Recognition of the McbR surface by a helical minibinder

The surface that this minibinder covers on McbR, an HTH-type transcriptional regulator from Pseudomonadota, is a patchwork of helices and loops. It offers nonpolar side chains, exposed backbone and several charged groups to a binder of 91 residues built on three helices.

Target sequence: MTMITKTKAKTIYFDLKHKILSGELKADSRLVIHQLAGMYDSSDIPVREALKELAAEDLIEMSPHKGSRVKKLSVKEMQDMLEIRKTLEPLAARLAAENATPELIAQLEAVHAKCEKMAKEKNYSDYSTANREFHQLIVEASDNTYLKKLLSELLRNERRTKTIFDLFPEVVNVSLEEHREMIRLIEQKKGKEIAELMYNHKARSYDKLHAYFSNLLKEQENAKS

Starting binder: MSKEEKEIKKKMIKALLKALAVIEKLQKKNKKNKNKKMEDDLDDIESRLLRVLFFFDDNDDDDDDDTFEEYLYYFEYVMKKFADVMKKYFK

Predicted structure:
Amino acid sequence: MTMITKTKAKTIYFDLKHKILSGELKADSRLVIHQLAGMYDSSDIPVREALKELAAEDLIEMSPHKGSRVKKLSVKEMQDMLEIRKTLEPLAARLAAENATPELIAQLEAVHAKCEKMAKEKNYSDYSTANREFHQLIVEASDNTYLKKLLSELLRNERRTKTIFDLFPEVVNVSLEEHREMIRLIEQKKGKEIAELMYNHKARSYDKLHAYFSNLLKEQENAKS
Amino acid sequence: MSKEEKEIKKKMIKALLKALAVIEKLQKKNKKNKNKKMEDDLDDIESRLLRVLFFFDDNDDDDDDDTFEEYLYYFEYVMKKFADVMKKYFK
């Protein structure tokens, strides 16, 4: 990508982001590349790059069949996704333990060390990314093609929990201890035990996120400090 | 960002969360009343509030000085829209 294309893509990215955040572009608005290229007096290339960056930030959805659209955010839909994860991630954990290798253990330990470092530094943005990496390794180790596809889509929501960690830092400490125990259980191939641990881990996170988005009473209890 | 700006950011986050809690309560009440115009307005403001909250969540507090100005700009804009929705349906 040339410097001129990178600069144009950056300009388009910032302008579209501003329009999304200000609400000038409404949820479900279609983003047509050729029309945007005309609007910004640009070729299609920098528009595609800007849209990729917006999609990576979860501001838009890109689909081969439906094109690009401003993402509609809903607490209900987020809760629905977390409910599914609470059921399927224990299965992934059990399968990962059954498939465990020394390489998987080394990878999990390296990512866990990153989680510990980010938590100590109170860098909850990078903690969230490392936390997602930890769980993605477990999903990949499950070696179930359909499960991996389903969970990969759902795991993207983990990026939106940084604010939870700021408000409820005890969740981070508990999660770090649980991750350490997950590594031990995977190494020992204790599939039943890690499935139960993963369920409890996700159920706790679900309760915090539920209070965060939909339950004023639970939010009030957690904000007492 | 300065220490003072970080504290203001935390207050803005709490205000966004409180606004979302109000919207969710009203969405539940509106299911009984089935007012489609109100439903659309509540869904729209919910999406806007969440988008700004996630913008706060995605950014590193130790970045450029301009980051706080962006937080304040989008916060004020969405809270004004929230107030407009509240005024439209409640006195």

Nothing here was measured: the structures and outcomes all come from a prediction model. Each mutant is compared with the template, the best design up to that point, and every change is made in the binder.

The first mutant, F54->I, replaces a helix 2 ring that rests on target L73 and M78. Its rank is essentially unchanged. Isoleucine only grazes those residues, while binder L20 picks up target F213, so close packing by this ring appears dispensable.

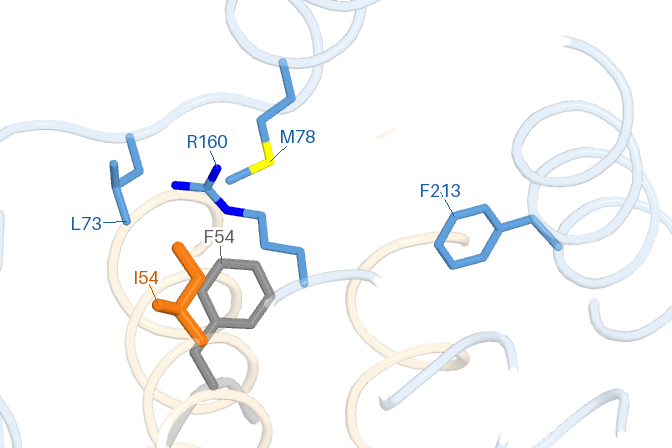
F54->I beside target L73 and M78, with the old side chain gray, the new one orange and target residues blue. Each close-up shows one of several predicted models, with close polar atoms joined by dashes; the text goes by what most predictions agree on, which may be fewer bonds.

D57->E lengthens a helix 2 acid that hydrogen-bonds to the backbone of target K162 and T163 and to the T163 side chain. The prediction stays level. Glutamate keeps those bonds and adds one to target Y212, and binder D58 pairs with target R159. The loop seems to accept either acid.

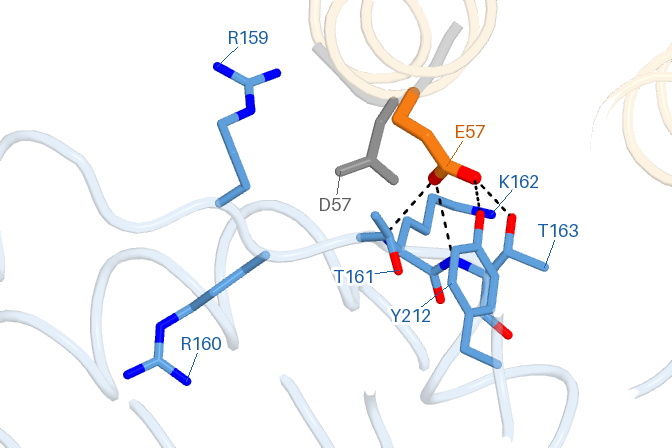
D57->E with target R159 to T163 and Y212.

E24->S and R51->N come together. Binder E24, in helix 1, brushes target V75 and F213, whereas R51, in helix 2, lies against target I20, L21, L59 and L73 and bonds to the K71 backbone. The predicted loss is large, with no reliable placement of the binder. Asparagine probably cannot span the groove that arginine fills, though the pairing leaves the cause open.

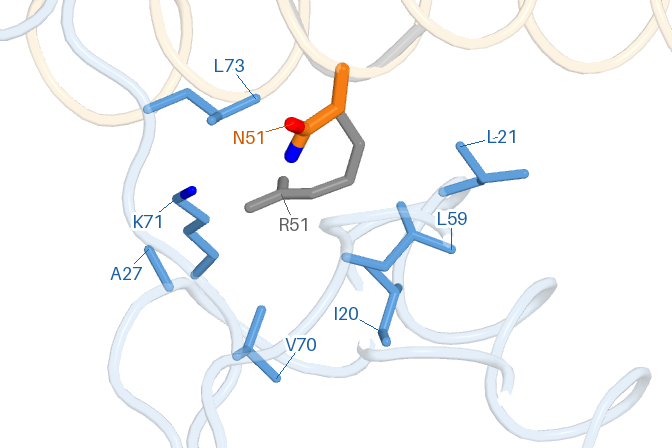
R51->N on the template's pose, with target I20, L21, L59, K71 and L73.

In L17->R with Y74->W, the helix 1 leucine starts against target Y212, and the helix 3 tyrosine bonds to target H18 and touches L21. This mutant ranks far lower and has no dependable pose. A charge on a nonpolar patch or a bulkier ring lacking the hydroxyl could each be responsible.

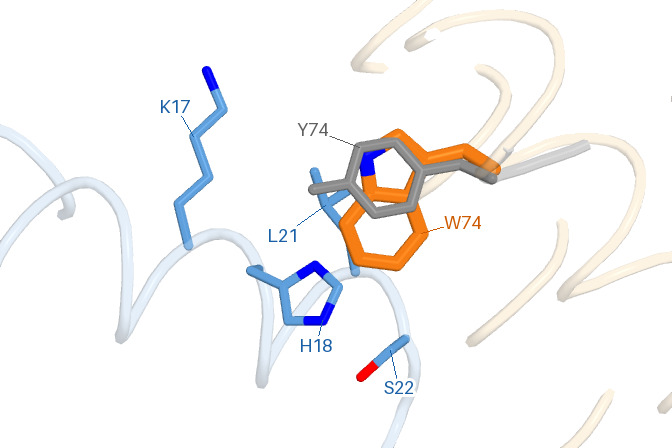
Y74->W on the template's pose, near target H18, L21 and S22.

E24->S returns with D58->N, which alters a helix 2 acid lightly touching target E57 and R159. The rank hardly moves. Serine makes no lasting contact, and asparagine skims target R159 and R160. Tolerance of S24 here points to R51->N as the source of the earlier loss.

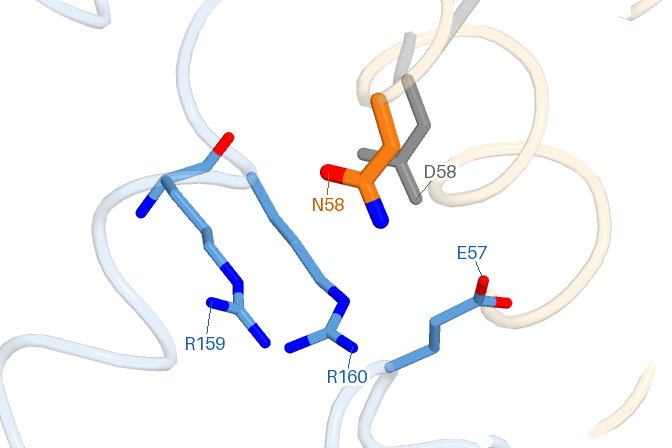
D58->N near target E57, R159 and R160.

R51->K alters the groove arginine, and F55->W enlarges a helix 2 ring lying on target K17 and L21. A large predicted loss follows, and the binding geometry becomes uncertain. Lysine retains the charge but lacks arginine's flat, multiply bonding tip, and tryptophan may crowd the site; the two effects cannot be separated.

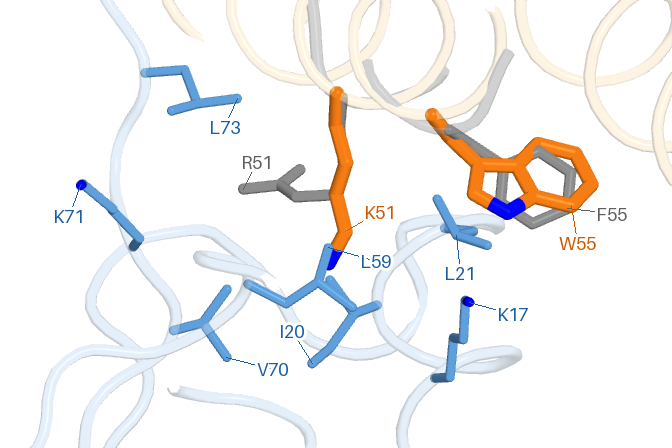
R51->K and F55->W on the template's pose, with target K17, I20, L21, L59 and L73.

A21->M extends a helix 1 residue that just reaches target L216. It accompanies E46->H, in helix 2, where glutamate lies on target S74 and V75 and bonds to the V75 backbone. The pair ranks much lower, without a trustworthy pose. Histidine may be a poor substitute for a carboxylate at that backbone, but methionine is not cleared.

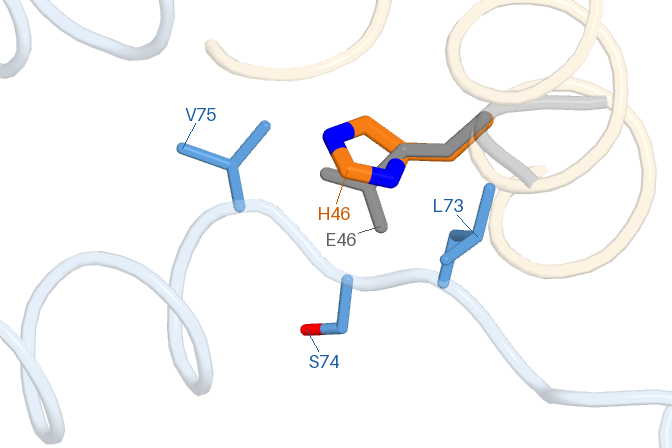
E46->H on the template's pose, beside target L73, S74 and V75.

K25->L changes a helix 1 lysine with no stable partner, and D44->Q a helix 2 acid at the edge of target K26. The result is a predicted gain, and the mutant becomes the template. Glutamine lies along target K26 and A27 and bonds to the A27 backbone, while leucine lightly meets target L217 and E221. Longer reach at 44 plausibly helps, although credit belongs to the pair.

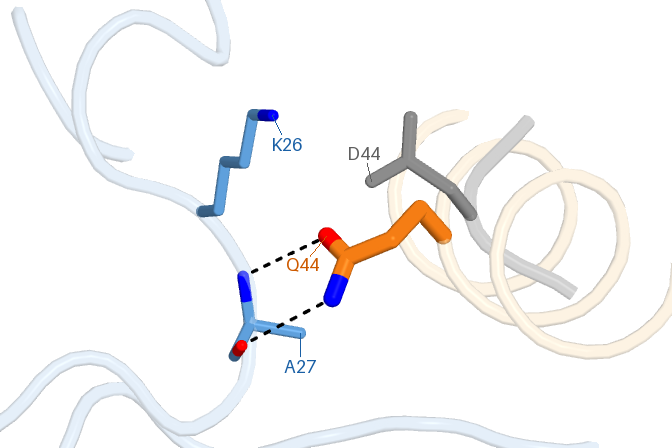
D44->Q beside target K26 and A27.

R48->F replaces a helix 2 arginine that touches target G23 and bonds to its backbone. The mutant ranks far higher and is the new template. The ring spreads over target L21, S22 and G23; binder L25 also gains target Q220, and R51 recovers a contact with target I20 lost in the previous step. Since glycine leaves its backbone exposed, a flat ring probably suits this spot better than a flexible, charged chain.

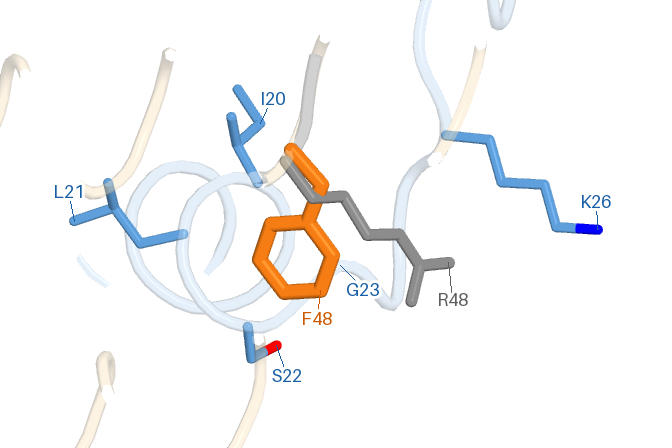
R48->F with target L21, S22 and G23.

Next come S47->K and Y73->R. The helix 2 serine bonds to the backbone of target L73, and the helix 3 tyrosine leans on target H18. The predicted loss is large, and no convincing pose remains. Lysine may not fit where serine approaches the backbone, and both changes bring positive charge toward a surface bearing several lysines.

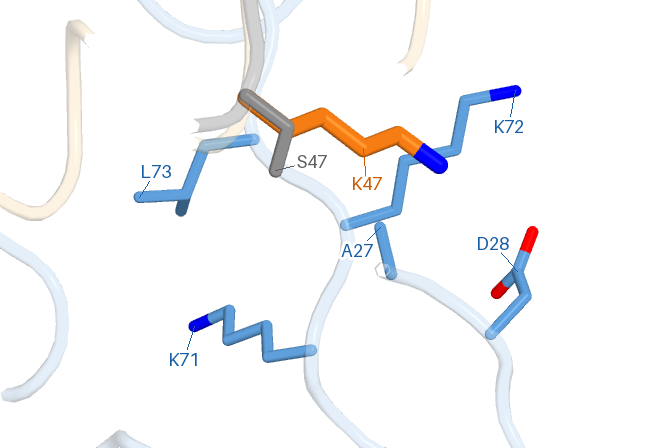
S47->K on the template's pose, near target K71, K72 and L73.

L17->I and E46->D are chemically conservative changes to the residues that meet target Y212 and the V75 backbone, respectively. The mutant ranks far lower and cannot be placed with confidence. Aspartate may fall short of the backbone, or isoleucine's early branch may disturb packing.

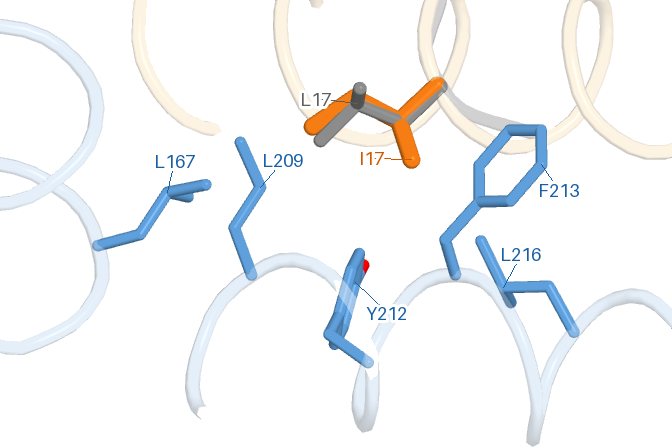
L17->I on the template's pose, with target L209, Y212, F213 and L216.

F55->Y and Y74->Q alter two rings that touch target L21, with Y74 also meeting target S22 and bonding to H18. Here the model gives a large predicted loss. Y55 has no lasting contact, Q74 merely grazes L21, and helix 1 loses contacts with target L216 and Q220. Both changes add polarity around an exposed leucine, which likely prefers nonpolar cover.

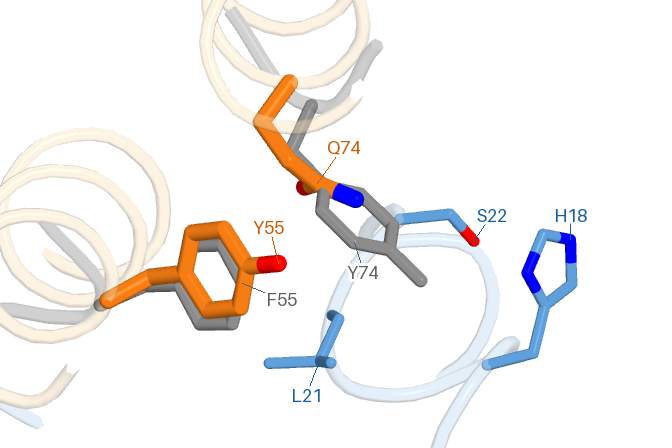
F55->Y and Y74->Q near target H18, L21 and S22.

Q44->E charges the glutamine bonded to the target A27 backbone, and D61->E lengthens a loop acid that pairs with target K162 near D166. The mutant ranks lower. E44 keeps the backbone bond, but E61 gives up the salt bridge, and contacts with target K72, L167 and Q220 disappear. The broken ion pair is a plausible, unproven cause.

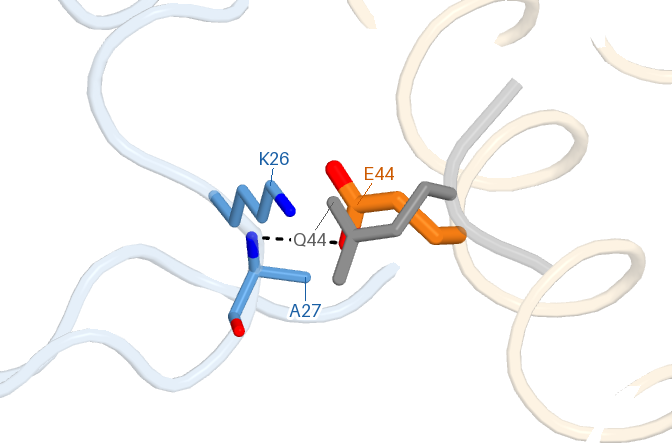
Q44->E beside target K26 and A27.

A21->L is combined with R51->Q. In this template the alanine nestles against target F213, L216 and L217, and the arginine fills its groove while bonding to the backbone of target D58. The rank falls far lower, with no settled pose. Losing arginine is the likelier cause, given the other changes at 51, though leucine may contribute.

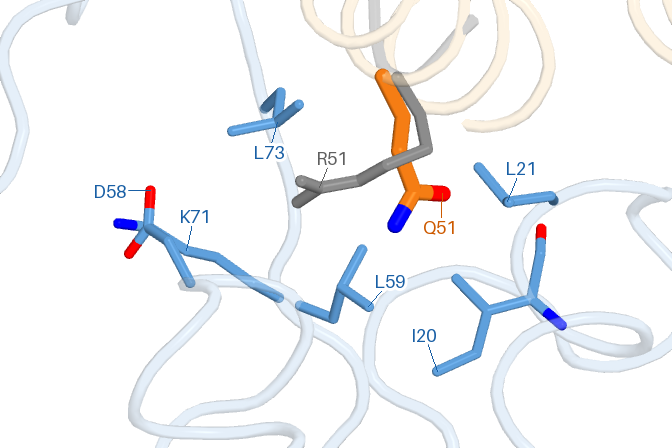
R51->Q on the template's pose, with target I20, L21, D58, L59 and L73.

K10->I replaces a helix 1 lysine lying on target D166, alongside D57->E, where aspartate now bonds to the backbone of target R160, K162 and T163. This is a predicted gain, and both changes enter the template. Isoleucine only brushes target D166 and L167. Glutamate bonds to three consecutive backbone positions, target T161 to T163, and binder Y71 gains a bond to K162. Because D57->E alone was neutral earlier, the gain may depend on I10 or on the newer template.

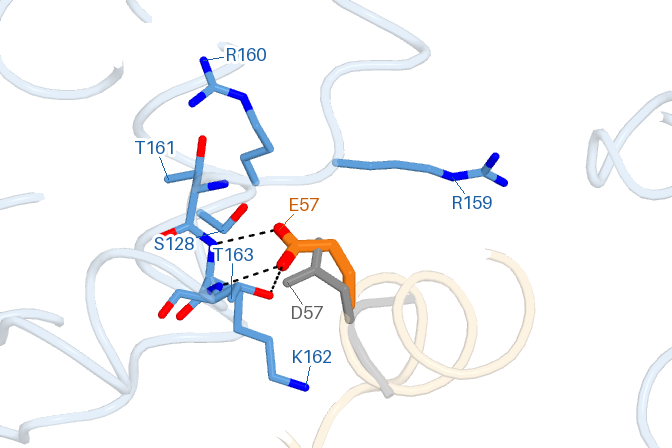
D57->E with target S128 and R159 to T163.

Q44->N shortens the residue on target K26 and A27, while R51->Q again replaces the groove arginine. A large predicted loss results. Asparagine keeps the A27 backbone bond. Q51 touches target L73 and bonds to the K71 backbone but leaves I20, L21 and L59 uncovered, suggesting that arginine's long reach across the groove matters.

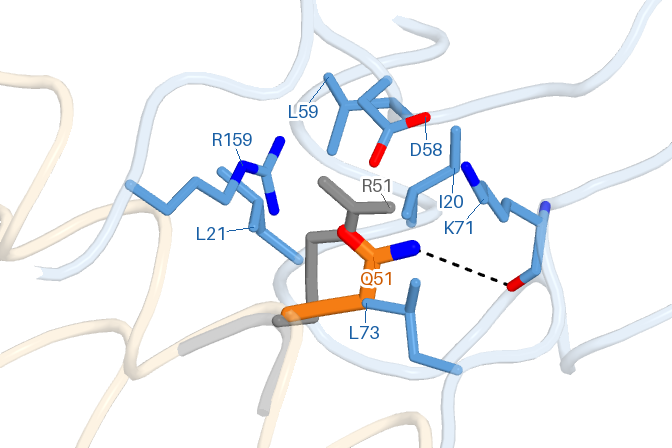
R51->Q with target I20, L21, L59, K71 and L73.

L17->M changes the leucine on target Y212. The two designs rank about equally. Methionine touches target L209 and F213 as well as Y212, so a flexible nonpolar chain appears acceptable, although its added contacts bring no advantage.

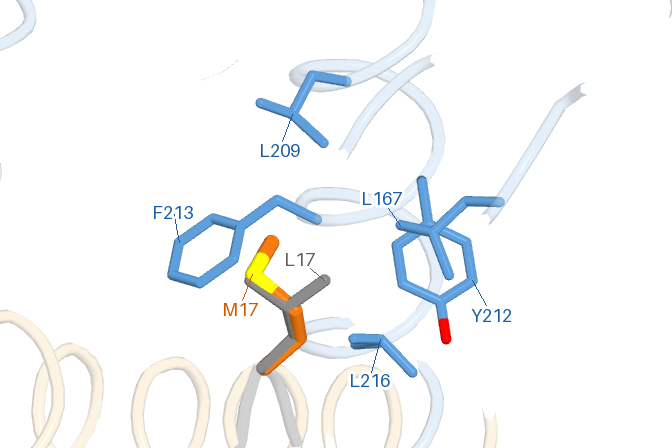
L17->M among target L209, Y212 and F213.

A21->F enlarges the alanine against target F213, L216 and L217, and M79->Q changes a helix 3 residue with no steady target partner. There is no appreciable predicted change. Q79 stays out of contact, while the ring reaches target H210, F213, S214 and L217. Helix 1 loses contacts with target D166, L167 and Y212, apparently trading one fit for another. Bulk at 21 is therefore an unlikely explanation by itself for the earlier losses.

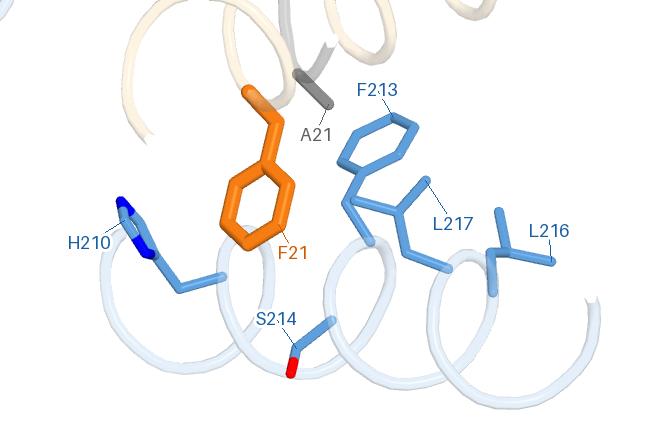
A21->F among target H210, F213, S214 and L217.

The best design carries K10->I, K25->L, D44->Q, R48->F and D57->E. It ranks far higher than the start, with a confidently predicted interface.

Final binder: MSKEEKEIKIKMIKALLKALAVIELLQKKNKKNKNKKMEDDLDQIESFLLRVLFFFEDNDDDDDDDTFEEYLYYFEYVMKKFADVMKKYFK

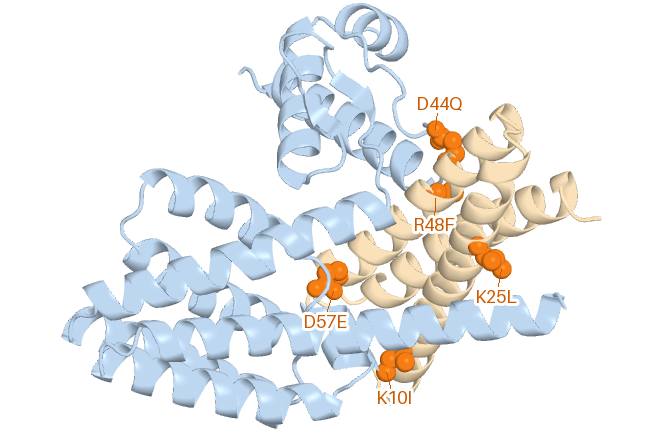
The final complex, with the target pale blue, the binder pale orange and the changed side chains as orange spheres.

For this target, the predictions favor an interface centered on binder helix 2. Position 48 benefits most clearly from a flat nonpolar ring over target L21 to G23. Position 51 appears to need arginine, since every mutant replacing it ranks far lower, though always with a second change. Binder F55 and Y74 complete the cover of target L21.

Around this core, the favored designs bond to exposed target backbone through binder Q44, E46, S47 and an acid at 57, and pair binder D61 with target K162. Helix 1 lays nonpolar residues, including leucine or methionine at 17, on the target helix bearing Y212 and F213, while positions 21, 24, 54 and 58 allow some latitude. On the evidence of paired changes, the predictions argue against replacing R51 or E46, placing positive charges at 17, 47 or 73, and making the rings around target L21 larger or more polar.